# Fitting a nanobody to the strand and helices of a bacterial stabilization protein

The site on this bacterial stabilization protein posed a mixed chemical problem. A strand offered backbone hydrogen bonds beside positively charged side chains, while nearby helices mixed greasy leucines and isoleucines with polar glutamines and an aspartate. A binder had to cover the hydrophobic surface without stranding the polar groups.

Target sequence: MKLRYTLPALADLDSILTYVAEASPRGAARVQQRIQHVIDLLLTHPEIGLRTDDPDIRRLTTTPYPFLVFYEIGNEEIIIHAIRHGARDPGGMPGSHGSI

Starting nanobody (VHH): QVQLVESGGGLAKPGGSLRLSCVATGTDLKYYDAGWYRQAPGKDRELVAEITIFGITKYADSVKGRFTISRDDAKNAVYLQMSDLKSEDTAVYYCNIDLVVIDESYTGPDDYWGQGTRVTVSS

Predicted structure:
Amino acid sequence: MKLRYTLPALADLDSILTYVAEASPRGAARVQQRIQHVIDLLLTHPEIGLRTDDPDIRRLTTTPYPFLVFYEIGNEEIIIHAIRHGARDPGGMPGSHGSI
Amino acid sequence: QVQLVESGGGLAKPGGSLRLSCVATGTDLKYYDAGWYRQAPGKDRELVAEITIFGITKYADSVKGRFTISRDDAKNAVYLQMSDLKSEDTAVYYCNIDLVVIDESYTGPDDYWGQGTRVTVSS
Repeated sequence: MKLRYTLPALADLDSILTYVAEASPRGAARVQQRIQHVIDLLLTHPEIGLRTDDPDIRRLTTTPYPFLVFYEIGNEEIIIHAIRHGARDPGGMPGSHGSI
Repeated sequence: QVQLVESGGGLAKPGGSLRLSCVATGTDLKYYDAGWYRQAPGKDRELVAEITIFGITKYADSVKGRFTISRDDAKNAVYLQMSDLKSEDTAVYYCNIDLVVIDESYTGPDDYWGQGTRVTVSS
């Protein structure tokens, strides 16, 4: 099982970490480590995320942080599609109906 | 063409230090996980250290606490700082990068290797 990112997902991560780092460089490091840990769990437990309205997309929360990781279970790979703040733009999230 | 050029190898005494560098050309390193591997004569190639696109590091037990991997995506480079060198660290060291980005138009290999840089630690 291999981990892959879309370009939008990498841009999302960069934006999140830049925003957090402006207030707290150590906070940005902690957020990055937690997001990576959550993503690594998908390599061994790909079905732990909640299903979205898009049948190909699941979402997983980065507790205690409010970020959502949107991903797809592909053929021998996990594809990270987006990483979004749960309150920022619920209607713009993959497979979202605005419930966040 | 993607190329990896390693440098910084050479002769060291036990307890000494060396800094290996790997410069990538023909691509943006920020799209790759990176690592250093080594191969001693008569042995299989083994992982030494790796660093993700997030900057998260992992080390072989034999080098933990002595070696530090880092990356500078602005310089398109990966580094291995080796300290407290031992004769067991004698090997050819190889840089590796592994593509983590999905691009449907890309038809090249997912990973690349440098040609290696020799490190010799003589007691």

Residues are numbered sequentially along each chain, not by an antibody scheme. Initially, the binder's CDR3 loop ran along target Lys2 to Tyr5, CDR2 reached the helices around target Leu13 and Gln36, and CDR1 touched target Leu7. All structures and outcomes here are computed predictions, untested by experiment.

## Ile53Val

The Ile53Val mutation was predicted to spare affinity for the target. In CDR2, isoleucine had rested against target Tyr5, whereas valine, one carbon smaller, only grazed target Leu10. The lost contact apparently mattered little, and the starting design remained the running best.

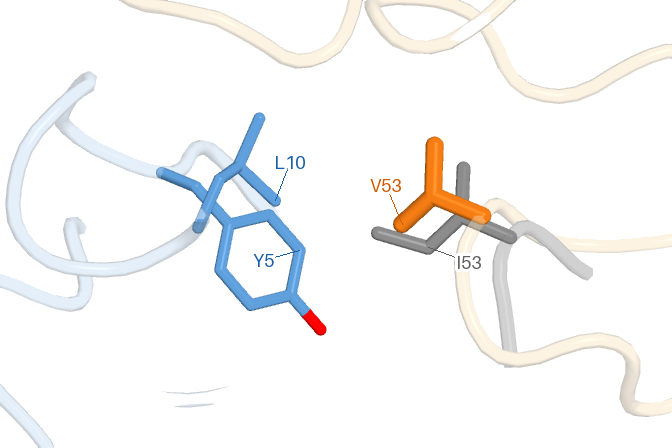
Ile53Val beside target Tyr5 and Leu10, with the old side chain gray, the new one orange and target residues blue. These views use one predicted model apiece and draw its polar contacts as dashes; the description keeps to bonds found in a majority of the models.

## Ile53Val/Leu99Tyr/Ile102Ala

When Ile53Val/Leu99Tyr/Ile102Ala was introduced, the computed verdict for binding was improvement. Val53 now settled against target Leu10. In CDR3, Tyr99 kept leucine's backbone hydrogen bond to target Arg4 and added one to Lys2. Ala102 gave up packing against target Arg4 but retained the backbone pairing with Tyr5 and contact with Ile79.

Binder Asp110 lost its salt bridge to target Lys2. The gain could not be assigned to any one mutation, and all three were carried forward.

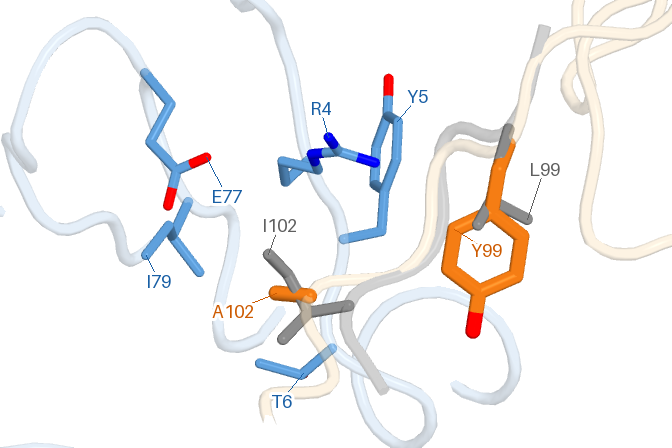
Ile102Ala and Leu99Tyr with target Arg4, Tyr5, Thr6, Glu77 and Ile79.

## Tyr99Gly

In predicted binding, the Tyr99Gly variant was severely impaired. The backbone hydrogen bonds to target Lys2 and Arg4 disappeared and the nanobody shifted, separating its Ile56 from target Gln32 and breaking its Asp110 salt bridge to target Arg4. Glycine can form the same backbone bonds, so its flexibility may have unsettled the loop that presented them. Tyr99 stayed.

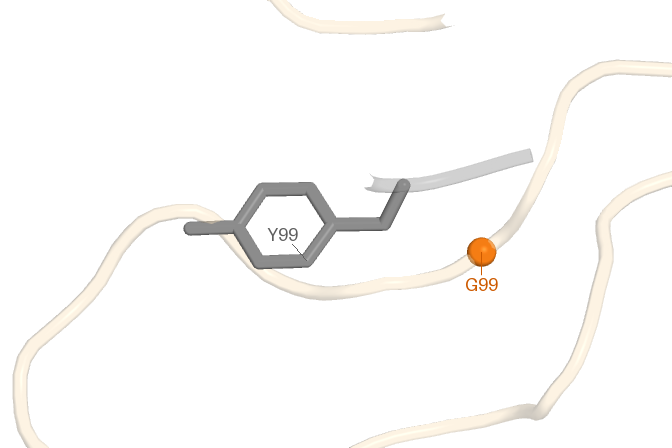
Tyr99Gly, with the old binder laid onto the new pose and no target residue close enough to draw.

## Phe54His/Ala102Gly/Asp110Gly

Engineered into the running best, Phe54His/Ala102Gly/Asp110Gly greatly loosened predicted binding. Phe54 had nestled among target Tyr5, Leu13, Gln36 and Ile39, Ala102 had paired with the target strand, and Asp110 had bridged to target Arg4. The candidate could not be placed reliably, leaving its contacts unknown, and was dropped. A more polar ring in a greasy patch and a floppier CDR3 were both plausible causes.

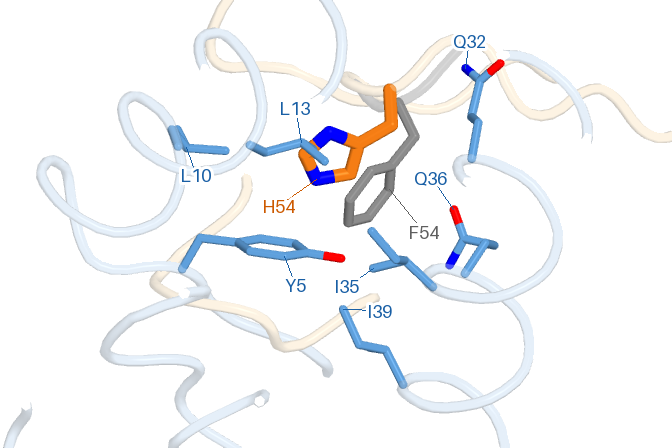
Phe54His laid onto the earlier design's pose, among target residues including Tyr5, Leu13, Gln36 and Ile39.

## Phe54Met/Ile56Tyr

Here Phe54Met/Ile56Tyr raised predicted binding. Met54 preserved the backbone hydrogen bond to target Gln32 and contacts with Leu13 and Gln36, while trading target Tyr5 and Ile39 for packing against Leu17, Gln32 and Ile35. Its flexible chain may have fitted between the helices better than a rigid ring.

Tyr56 lay against target Gln33 and Gln36, without isoleucine's Gln32 contact, and binder Thr52 gained contact with target Gln36. Both mutations entered the running best, their separate contributions unresolved.

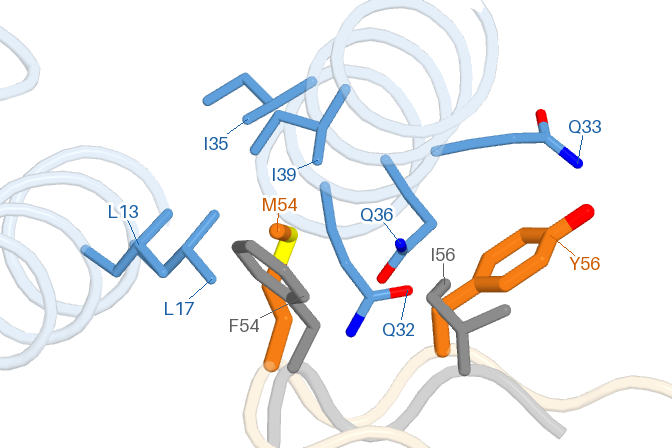
Phe54Met and Ile56Tyr with target Leu13, Leu17, Gln32, Gln33, Ile35, Gln36 and Ile39.

## Tyr31Lys/Tyr56Leu/Asp110Ala

The Tyr31Lys/Tyr56Leu/Asp110Ala mutations badly compromised modelled affinity. In CDR1, Tyr31 had leaned on target Leu7, but lysine only brushed Leu7 and Leu10. Leu56 held target Gln36 and lost Gln33, while Ala110 had no charge to offer target Arg4. Binder Thr52 and Met54 also let go of target Gln36 and Leu17, respectively. With losses in every loop, no single cause stood out, and the candidate was set aside.

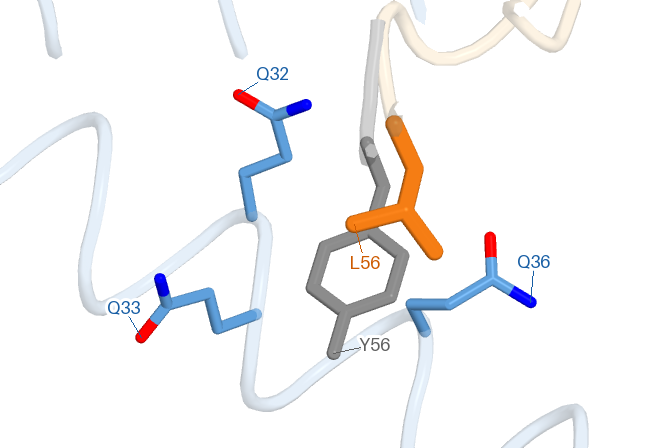
Tyr56Leu beside target Gln32, Gln33 and Gln36.

## Asp111Ser

With Asp111Ser introduced, the predicted verdict for binding was essentially no change. Neither residue at this CDR3 position made a lasting target contact. Elsewhere, binder Ala102 regained target Ile79, while binder Asp98 and Tyr99 lost their links to target Lys2. Asp111 was retained.

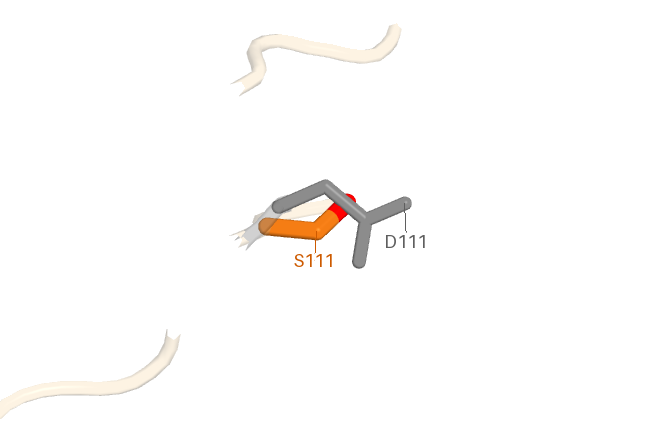
Asp111Ser, with no target residue near enough to draw.

## Tyr56Lys/Asp98Val

Binding-wise, the Tyr56Lys/Asp98Val variant was predicted to be heavily impaired. Lys56 left target Gln33, kept Gln36 and formed a salt bridge with Asp40, while Val98 could not replace aspartate's bridge to target Lys2. The binder moved, detaching its Thr52 from target Gln36 and its Met54 from target Leu17. The new charge pair evidently did not compensate, and neither mutation was kept.

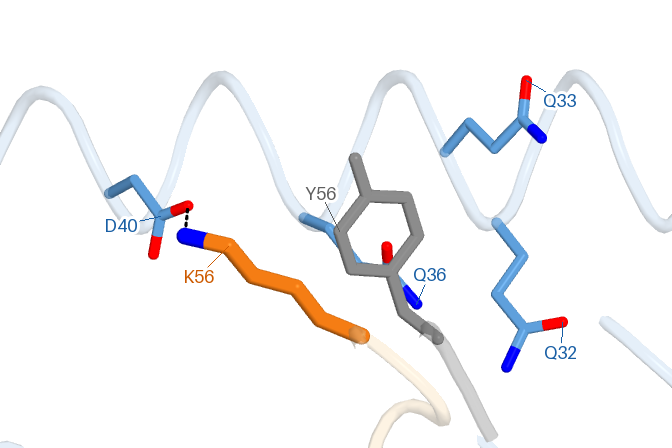
Tyr56Lys with target Gln32, Gln33, Gln36 and Asp40.

## Thr52Tyr/Val53Ala/Tyr99Arg

Built into the running best, Thr52Tyr/Val53Ala/Tyr99Arg loosened modelled binding. Tyr52 still touched target Gln36 but lacked threonine's hydrogen bond. Where valine had met target Tyr5 and Leu10, Ala53 scarcely reached Leu10, and binder Met54 lost target Leu17 and Gln36. Arg99 kept the backbone bond to target Arg4 but not Lys2, and its charge may have suited that positive strand poorly. The running best stood.

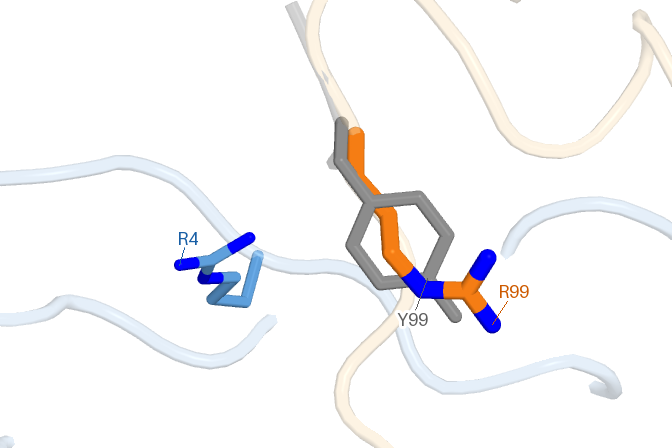
Tyr99Arg beside target Arg4.

## Tyr31Leu/Tyr56Thr/Asp110Thr

Here Tyr31Leu/Tyr56Thr/Asp110Thr sharply lowered computed binding. Leu31 only skimmed target Leu7 and Leu10, and Thr110 reduced the salt bridge with target Arg4 to a glancing touch. Thr56 gained a hydrogen bond to target Gln36 but lost Gln33. Although binder Ala102 picked up target Ile79, binder Thr52, Met54 and Tyr99 all shed contacts. Smaller replacements for the tyrosines and the missing charge may both have contributed, and the candidate was discarded.

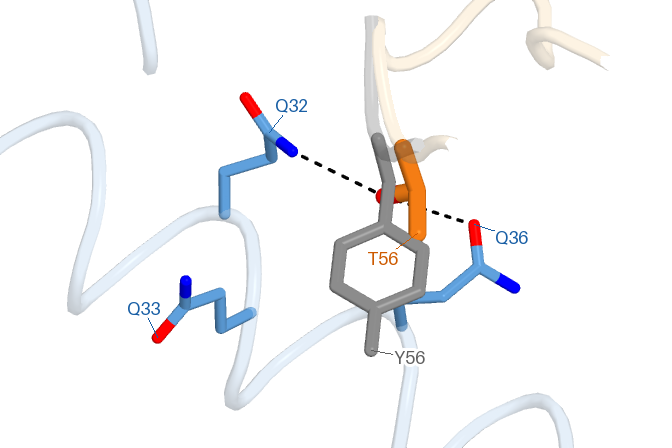
Tyr56Thr beside target Gln32, Gln33 and Gln36.

## Asp33Asn

The Asp33Asn mutation boosted predicted affinity for the target. This CDR1 position had no persistent target contact before or after. Binder Ala102 gained target Ile79 and binder Met54 lost target Leu17, an exchange that did not explain the result. Removing a charge while keeping the shape might have helped indirectly. Asn33 was carried forward.

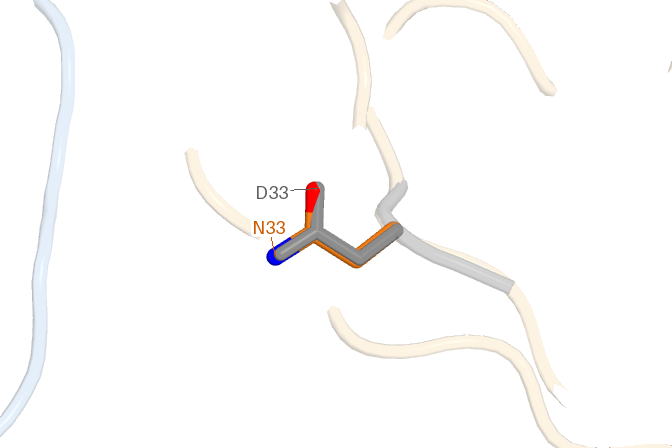
Asp33Asn, with no target residue within drawing range.

## Asp98Gly/Val100Ser

When Asp98Gly/Val100Ser was introduced, the computed verdict for binding was severe impairment. Asp98 had formed a salt bridge with target Lys2, and Val100 had both packed against target Tyr5 and paired with its backbone. No trustworthy arrangement emerged for the candidate, which was rejected. Losing charge, stiffness and hydrophobic surface together probably undermined the pairing of CDR3 with the strand.

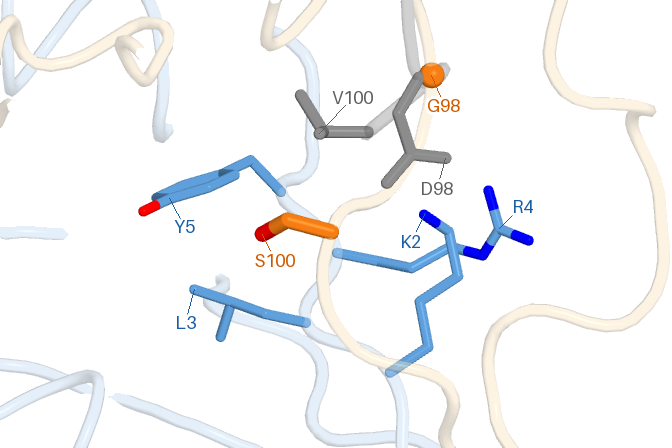
Val100Ser and Asp98Gly laid onto the earlier design's pose, with target Lys2, Leu3, Arg4 and Tyr5.

## Tyr56Arg

In modelled binding, the Tyr56Arg variant was greatly impaired. Like lysine before it, arginine kept target Gln36 and exchanged Gln33 for a salt bridge to Asp40. Binder Thr52 lost its hold on target Gln36, and binder Val53 lost target Leu10.

This single mutation isolated position 56. A flat ring against the glutamines seemed to be worth more than a charge pair, which must repay the cost of shedding water. Tyr56 stayed.

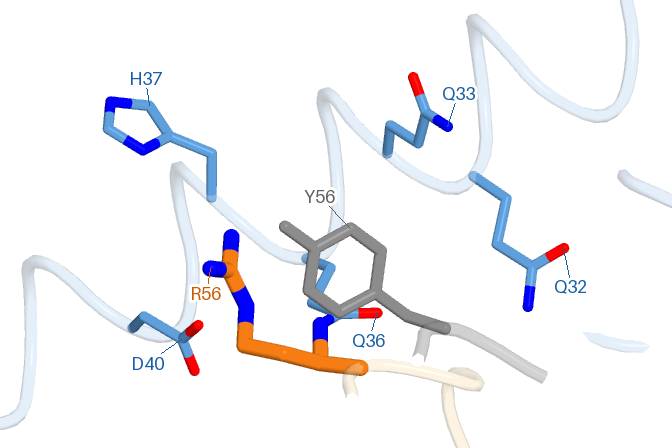
Tyr56Arg with target Gln32, Gln33, Gln36, His37 and Asp40.

## Val101Leu/Asp110Ser

Engineered into the running best, Val101Leu/Asp110Ser weakened predicted binding. Leu101 added target Leu10 to valine's Leu7 contact, and binder Tyr31 also reached Leu10. However, Ser110 forfeited the salt bridge to target Arg4 and barely met Lys2, while binder Tyr99 lost its bond to that lysine. The extra hydrophobic contact apparently failed to offset the polar losses, and neither mutation was adopted.

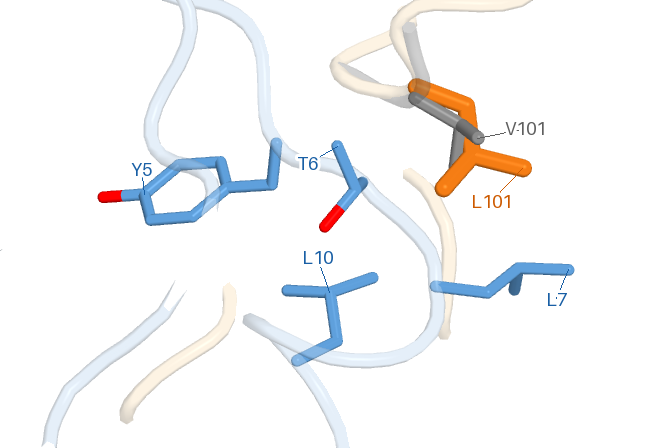
Val101Leu with target Tyr5, Thr6, Leu7 and Leu10.

## Glu104Asp

Here Glu104Asp kept computed binding about steady. It shortened a CDR3 side chain without altering its charge, and neither version consistently touched the target. The running best retained Glu104.

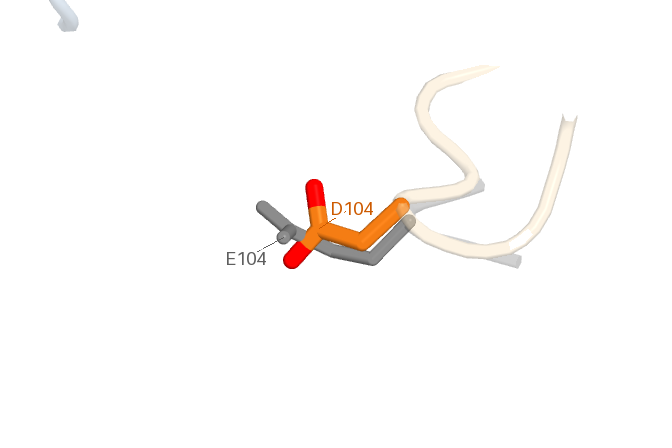
Glu104Asp, with no target residue close enough to show.

## Thr52Ile/Asp110Glu

The Thr52Ile/Asp110Glu mutations compromised predicted affinity. Ile52 still rested on target Gln36 but had no hydroxyl for the hydrogen bond. Glu110 kept the salt bridge to target Arg4 and added one to Lys2, and binder Ala102 gained target Thr6. Either the missing hydrogen bond or the longer, more mobile acid could have been responsible. The candidate was not kept.

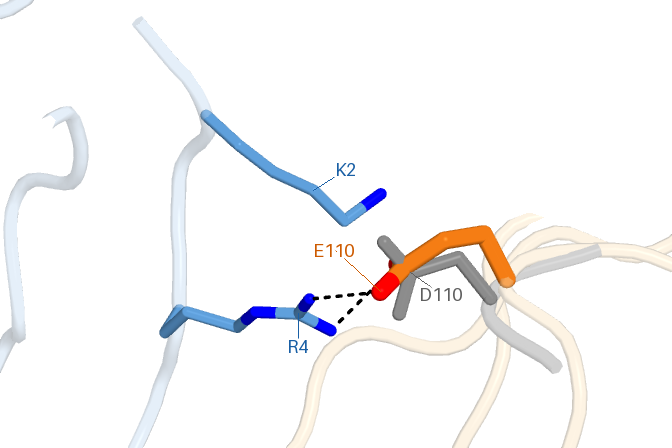
Asp110Glu beside target Lys2 and Arg4.

## The resulting design

The overall best carried Asp33Asn/Ile53Val/Phe54Met/Ile56Tyr/Leu99Tyr/Ile102Ala. It was predicted to bind far better than the starting nanobody, with a confidently modelled interface.

Final sequence: QVQLVESGGGLAKPGGSLRLSCVATGTDLKYYNAGWYRQAPGKDRELVAEITVMGYTKYADSVKGRFTISRDDAKNAVYLQMSDLKSEDTAVYYCNIDYVVADESYTGPDDYWGQGTRVTVSS

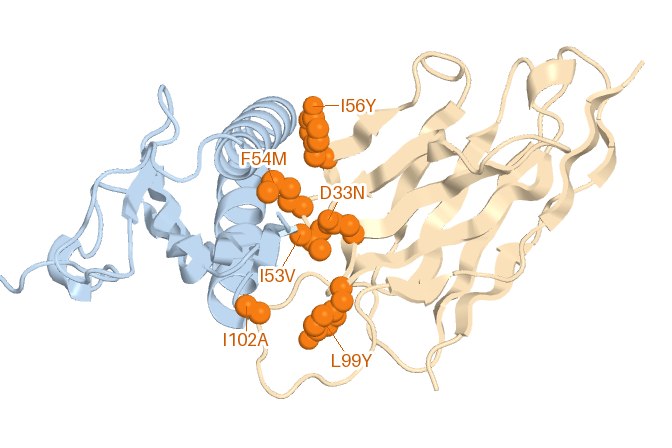
The whole final complex, with the target pale blue, the binder pale orange and side chains that differ from the start as orange spheres.

## What the predictions favored

Along the strand, the predictions favored a CDR3 that bonded through its backbone, with Tyr99 meeting target Lys2 and Arg4, and Val100 and Ala102 pairing with target Tyr5. The binder's acidic Asp98 and Asp110 complemented target Lys2 and Arg4. Every candidate that replaced either acid fared worse, though each also carried other mutations.

On the helices, they favored a flexible hydrophobic side chain at binder position 54, against target Leu13 and Ile35, and tyrosine at 56, over target Gln33 and Gln36. The binder's small, polar Thr52 also bonded to that Gln36, and its Lys58 paired with target Asp40. Binder Tyr31, Val53 and Val101 supplied nonpolar cover around target Leu7 and Leu10. Outside the direct contacts, neutral asparagine was preferred to aspartate at binder position 33, while 104 and 111 tolerated the changes tried.

The clearest things to avoid in the binder were glycine at 99 and arginine at 56, each strongly disfavored alone. Combinations that added other CDR3 glycines or replaced Tyr31, Thr52 or Tyr56 also lost predicted affinity, even when they gained a salt bridge.